User: What is the target, and what kind of site does the binder sit on?

Model: It is a rubrerythrin diiron-binding domain-containing protein from a Candidatus Woesearchaeota archaeon, or possibly one domain of it. The site is almost entirely helical and mixes charged and hydrophobic side chains.

User: Here is the target: MKDITILKKVVAQELAAEKRYAEQVSMMCDGEVKEILAELKDEENRHKRECTVILKASDSKFNSDEFDKLIDMELNTLLCSSLPEMISFIELDIEREMEAAKLYEGYAEELHDEKLSNMLTNFMEDEKDHVEKLHAVLNKLKG
And the starting binder, a nanobody: DVQLVESGGGLVQPGGSLRLSCAASESISSIIYMAWYRQGPGEQRELVAVIDSGGYTSYADSVKGRFTISRDNAKNMVYLLMSNLRPEDTAVYYCNRGRSNPWGQGTQVTVSS

In silico complex, binder last:
């Protein structure tokens, strides 16, 4: 069904975002920035889990194995990415978060289930909040 | 650690083009960021281009509009298409995923008339 198809797209988007933030946490030596990126990783994980719970209940053929895996953050990295690399990663994050917010707004309008529509509207608002946090990170890195 | 082997460098005239290749020893489909760097004579290594796993790209200002990074996950390859080359693009070019991954030997690009 259309709603299930949309949710599968959303959960894939959230998994990709979670992995991206987890990788960035392992690359960042600035403790304050690292904590912000870890927070963003956890929020994407929450979005992923909310979608996965619904998909498991709604589609008996949905294989959740990849989405249920714990995505580890490397806490003891010995080498950090350079400042230009991190700036580039954060700029790419901003683009992706803005795209996600736009996609989720559109999906929320397409969904028939009111609870799912409200959930995606909340996700869209969270992604906009992420953009604000990422701009703050970028300003700190550019200094 | 992923072993990365750069190739495709050479001598080229200003305004010319080259396509650099980066062959990975393992699947790159799960590697979030792949990047090209360069190091000119007596200079520090600098970031040239980044591509993420979803295909979004970022470029150093000095190469925007002239260079294109791409990746082919099926072939475990990363490419850098360099157009309208200038003498200041002369450098050894390296492919890497950043972090603690060892650097390869790089591939020399020389732009001179």
């Amino acid at each position: 069904m259309k709603d299930i198809t949309i949710l599968k797209k959303v959960v894939a988007q959230e998994l990709a975002a979670e992995k991206r933030y987890a990788e960035q946490v392992s690359m960042m030596c600035d403790g304050e920035v690292k904590e912000i990126l870890a927070e963003l990783k956890d929020e994407e994980n929450r979005h992923k889990r909310e979608c996965t719970v619904i998909l498991k209940a709604s589609d008996s053929k949905f294989n959740s194995d990849e989405f249920d895996k714990l995505i580890d953050m490397e806490l003891n990295t010995l080498l950090c990415s350079s400042l230009p690399e991190m700036i580039s990663f954060i700029e790419l994050d901003i683009e992706r978060e803005m795209e996600a917010a736009k996609l989720y707004e559109g999906y929320a309008e397409e969904l028939h289930d009111e609870k799912l529509s409200n959930m995606l509207t909340n996700f869209m608002e969270d992604e906009k909040d992420h953009v604000e946090k990422l701009h703050a990170v970028l300003n700190k890195l550019k200094g | 650690d992923v072993q990365l082997v750069e190739s495709g460098g050479g001598l080229v005239q200003p305004g010319g083009s080259l396509r650099l290749s980066c062959a990975a020893s393992e699947s790159i489909s799960s590697i979030i960021y792949m990047a090209w760097y360069r190091q000119g004579p007596g200079e520090q290594r600098e970031l040239v281009a980044v591509i993420d796993s979803g295909g979004y790209t970022s470029y150093a200002d000095s190469v925007k509009g002239r260079f294109t990074i791409s990746r082919d996950n099926a072939k475990n390859m990363v490419y850098l298409l360099m157009s309208n080359l200038r003498p200041e693009d002369t450098a050894v070019y390296y492919c890497n995923r950043g972090r603690s991954n060892p650097w390869g030997q790089g591939t020399q690009v020389t732009v001179s008339s």
How do they meet?

Model: All structures here, and all verdicts on whether binding rises, falls or holds, are computed rather than measured. Numbering runs sequentially along each chain, not by an antibody scheme.

In the binder's CDR1, I32 rests against target R20 and E23, while Y33 hydrogen-bonds to Q24 and touches F89. In CDR2, V50 also meets target F89, D52 forms a salt bridge with R96, Y56 lies along E95 and R96, and S58 contacts S88 and L92. From the framework, Y37 hydrogen-bonds to target E85, and L47 covers P84 and E85. Each mutant is compared with the parent, the best design so far.

User: What do Y56K and R97N together do to binding?

Model: Predicted binding becomes stronger, and this mutant becomes the parent. Binder Y56 hydrogen-bonds to target E99; lysine keeps the packing against E95 and R96 and forms salt bridges with E95 and E99, a good match for this acidic patch. Binder R97 only grazes target E23, and N97 only grazes M27. Elsewhere, the binder's G98 backbone gains a hydrogen bond to target S81, while S58 loses its bond to target S88. The salt bridges plausibly help, but neither swap can be credited alone.

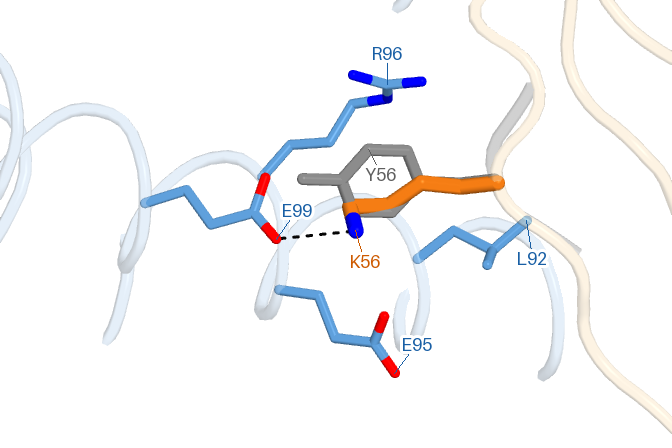
Y56K beside target L92, E95, R96 and E99, with the old side chain gray, the new one orange and target residues blue. Throughout, dashed lines are the polar contacts of just the one model drawn; the text goes by what most predictions agree on, which may be fewer bonds.

User: Does binding go down after S58Q?

Model: Yes, it is predicted to fall sharply. In the parent, binder S58 sits against target L92, whereas the mutant has no reliable placement on the target. A longer side chain may not fit so close to the helix.

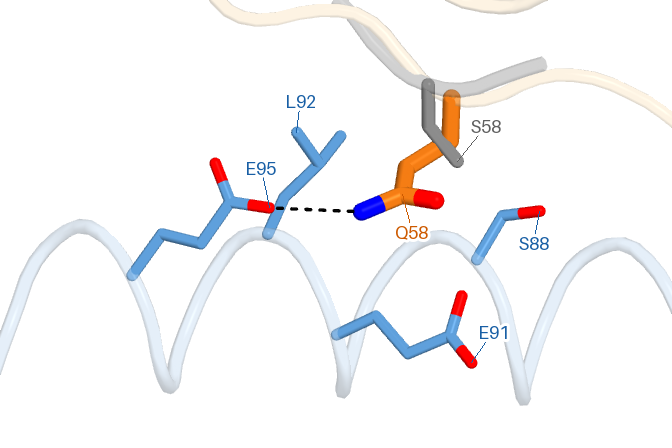
S58Q with target S88, E91, L92 and E95.

User: Does R99Q make this a weaker binder?

Model: Yes, far weaker in the prediction. Binder R99, in CDR3, forms a salt bridge with target E23 and leans on M27. Glutamine is polar but uncharged, so losing that pairing may be why no convincing complex emerges.

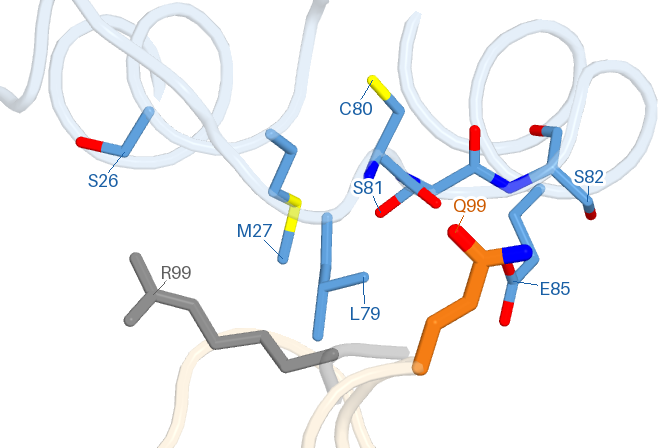
R99Q laid onto the parent's pose, near target S26, M27, L79 and E85.

User: Which binds more strongly, G54W or the parent?

Model: The parent, by a wide computed margin. Binder G54, in CDR2, just brushes target R96, and the mutant's position is uncertain. So light a contact explains little; perhaps the turn needs glycine's flexibility or lacks room for a large side chain.

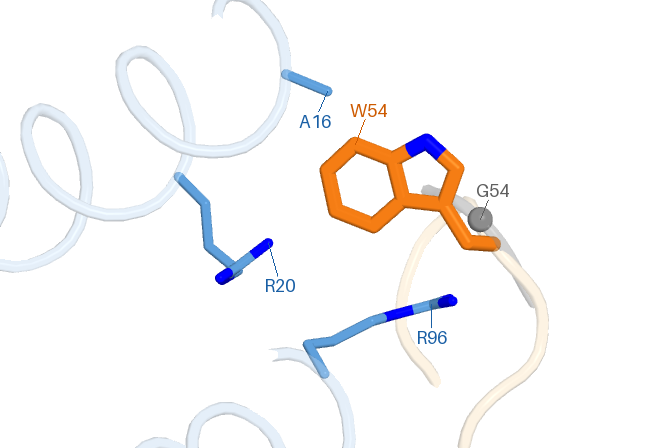
G54W with target A16, R20 and R96.

User: Is binding preserved, improved or reduced following S58K?

Model: Greatly reduced, as modelled. Binder S58's contact with target L92 gives way to an unsettled interface. Target E91 and E95 are nearby, yet lysine fares as poorly as glutamine, which suggests that size matters more than charge here.

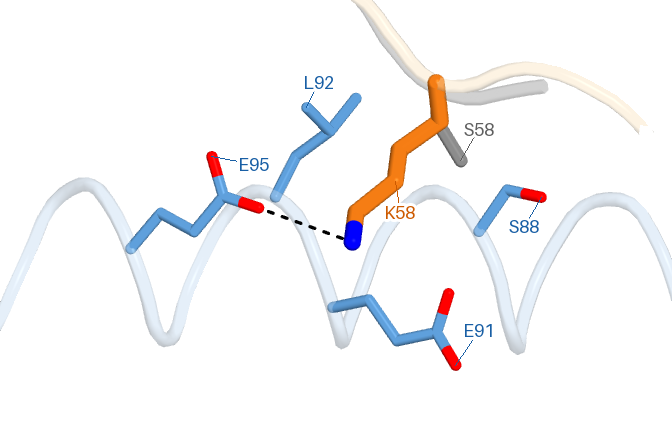
S58K among target S88, E91, L92 and E95.

User: What consequence does R99A have?

Model: Binding is expected to become much weaker. Alanine is too short to replace binder R99 against target M27 and has no charge to offer E23. The mutant finds no dependable binding position, consistent with a need for the salt bridge.

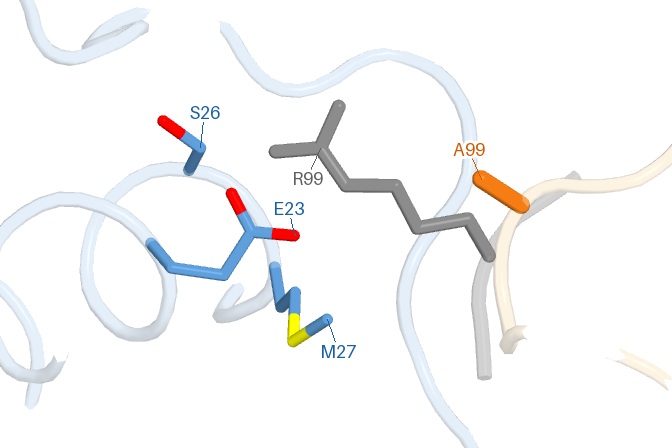
R99A overlaid on the parent's pose, with target E23, S26 and M27.

User: After Y33L, does binding drop?

Model: Yes, predicted binding drops steeply. Binder Y33 offers a hydrogen bond to target Q24 and an aromatic surface to F89. Leucine's contacts cannot be read with confidence, but it has neither hydroxyl nor ring, and either loss could matter.

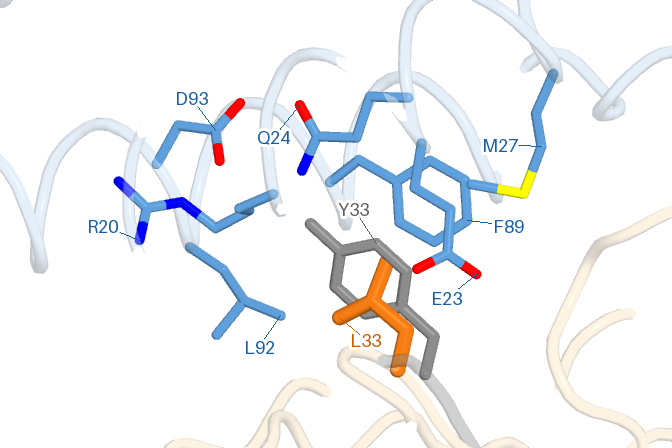
Y33L with target E23, Q24, M27, F89 and L92.

User: Do I32D and R99W together weaken the binder?

Model: Yes, its computed binding is far weaker. In the parent, binder I32 lies across target K19, R20 and E23, and binder R99 pairs with E23 and touches M27. The mutant yields no trustworthy arrangement. Aspartate may repel target E23, and tryptophan cannot form the salt bridge, but their effects cannot be separated.

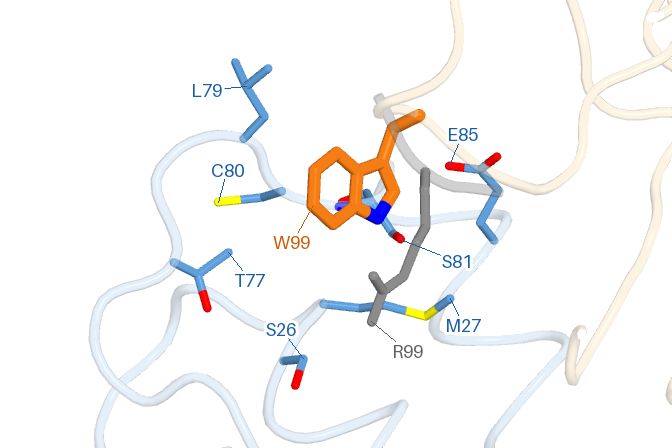
R99W laid onto the parent's pose, near target S26, M27, L79 and E85.

User: How does Y33F with V50F rank against the parent?

Model: The parent is predicted to bind much more strongly. Binder Y33 and V50 both touch target F89, and where their replacements sit is unclear. Y33F removes the hydroxyl available to target Q24, while V50F may crowd the interface. Either or both could be responsible.

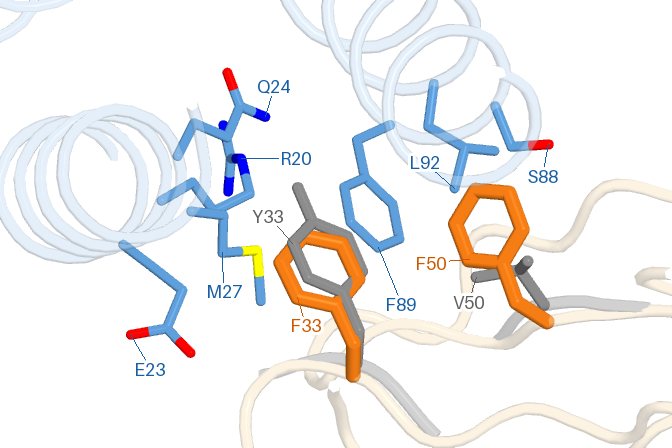
Y33F and V50F overlaid on the parent's pose, with target Q24, S88, F89 and L92.

User: Does G54L preserve, improve or reduce binding?

Model: It greatly reduces modelled binding. Binder G54's faint contact with target R96 is replaced by no clear docking at all. With leucine and tryptophan both losing, a tight space or a backbone shape suited to glycine seems likely.

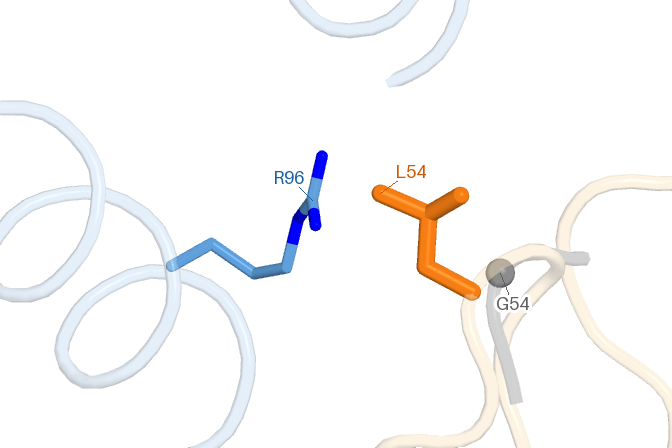
G54L beside target R96.

User: What happens to binding with S53N?

Model: It becomes stronger in the prediction, and the swap joins the parent. Neither serine nor asparagine at this binder CDR2 position touches the target consistently, so contacts do not explain the gain. An effect on loop shape is possible.

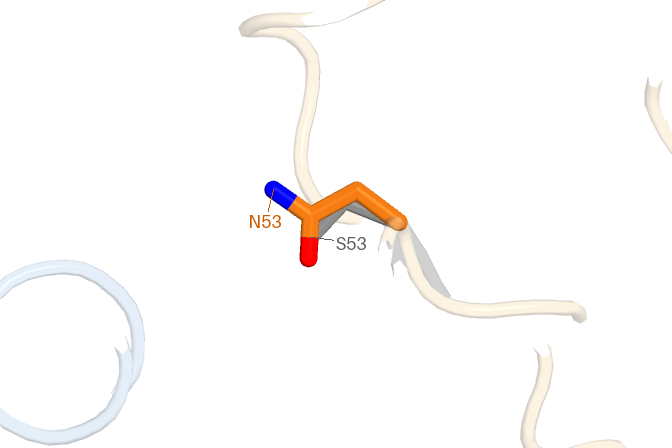
S53N, with no target residue close enough to draw.

User: Does binding fall with R99M?

Model: Yes, it is computed to fall a long way. Methionine could in principle mimic binder R99's packing against target M27, but not its salt bridge with E23, and the complex is poorly defined. Every replacement tried here removes the positive charge, making that the likeliest cause.

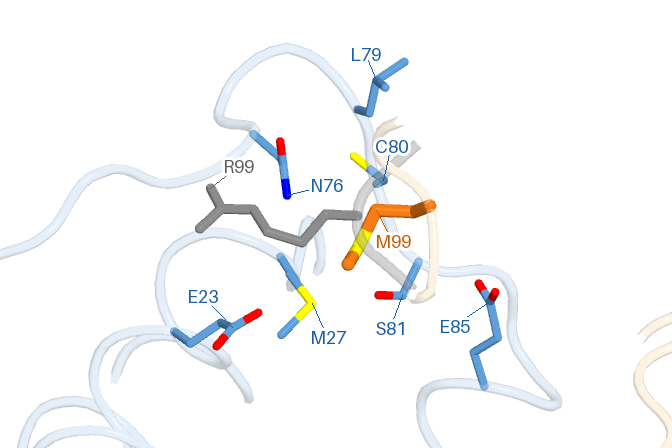
R99M with target E23, M27, L79 and E85.

User: Is the D52W mutant a weaker binder?

Model: Yes, it is expected to be much weaker. Binder D52 pairs with target R96, while the mutant lacks a credible bound position. Tryptophan removes the negative charge and adds bulk, and both may contribute.

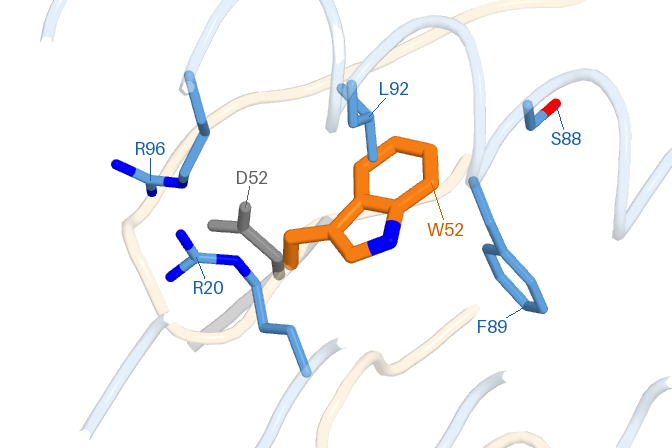
D52W laid onto the parent's pose, with target R20, F89, L92 and R96.

User: Between G98F and the parent, which binds more strongly?

Model: The mutant, by a large predicted margin, so it becomes the parent. Binder G98, in CDR3, offers only a backbone hydrogen bond to target S81. Phenylalanine instead nestles against target M27, E85 and F89, probably covering hydrophobic surface that glycine leaves open.

The neighbours adjust too. Binder Y33 gains packing against target Q24 and L92, and binder V50 shifts from F89 to L92. Binder K56 and R99 lose their packing against target E95 and M27, respectively.

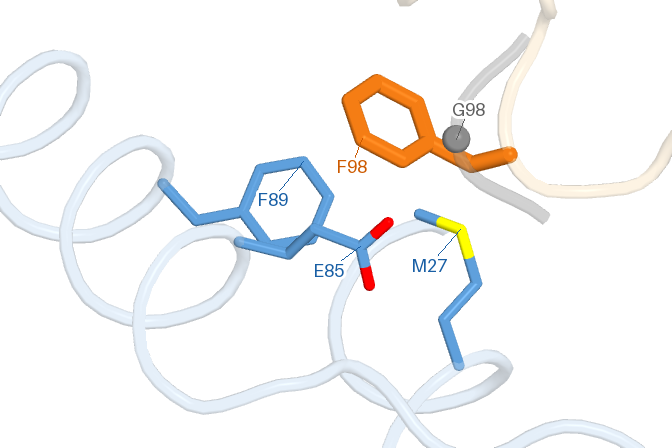
G98F with target M27, E85 and F89.

User: Following K56D, is binding preserved, improved or reduced?

Model: Predicted binding is heavily reduced. In the parent, binder K56 rests on target R96 and forms a salt bridge with E99. The mutant cannot be placed reliably, but aspartate is shorter and would bring negative charge toward target E95 and E99, so repulsion is a reasonable inference.

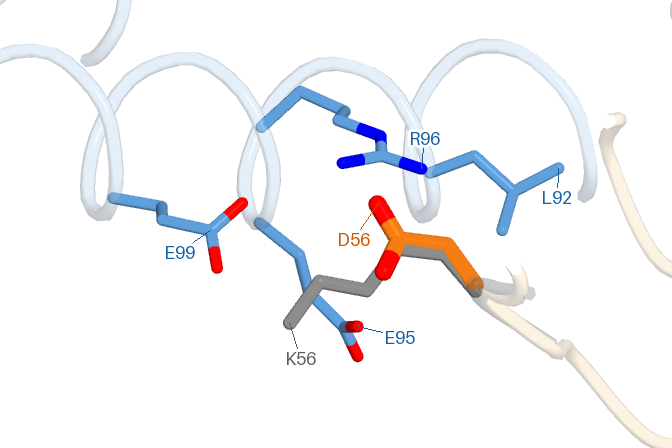
K56D overlaid on the parent's pose, with target L92, E95, R96 and E99.

User: Which design is best overall?

Model: The one carrying S53N, Y56K, R97N and G98F. It is predicted to bind far better than the start, with a confidently modelled interface.

Its sequence is: DVQLVESGGGLVQPGGSLRLSCAASESISSIIYMAWYRQGPGEQRELVAVIDNGGKTSYADSVKGRFTISRDNAKNMVYLLMSNLRPEDTAVYYCNNFRSNPWGQGTQVTVSS

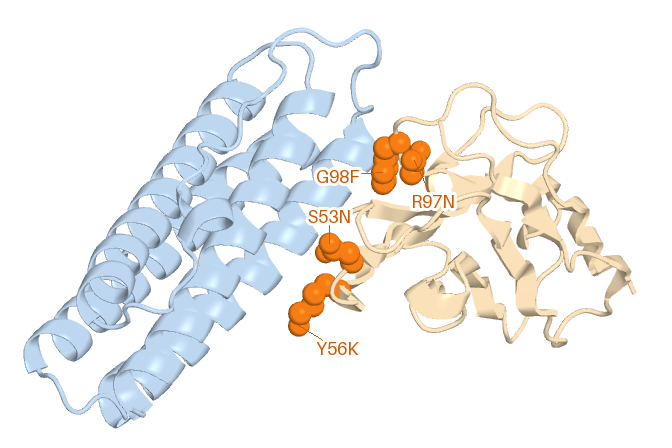
The final complex, with the target pale blue, the binder pale orange and side chains that differ from the start as orange spheres.

User: What does this target want from a binder?

Model: The predictions favor a hydrophobic centre flanked by matched charges. In the centre, binder F98 supplies a ring against target M27 and F89, binder Y33 combines packing on F89 and L92 with a hydrogen bond to Q24, and binder V50 meets L92. Around it, they favor positive binder R99 and K56 opposite target E23 and E99, and negative binder D52 opposite target R96.

Binder I32 covers target K19, R20 and E23, though it is never swapped alone. Framework Y37 and L47 hold the target's P84 and E85 region and are untested. Binder N53 is favored without any steady contact.

The predictions disfavor removing those paired charges, replacing binder Y33, or enlarging binder G54 or S58, whose small side chain ends up against target S88 and L92 and hydrogen-bonded to E91. Added bulk is favored at binder position 98, where it has hydrophobic target surface to cover.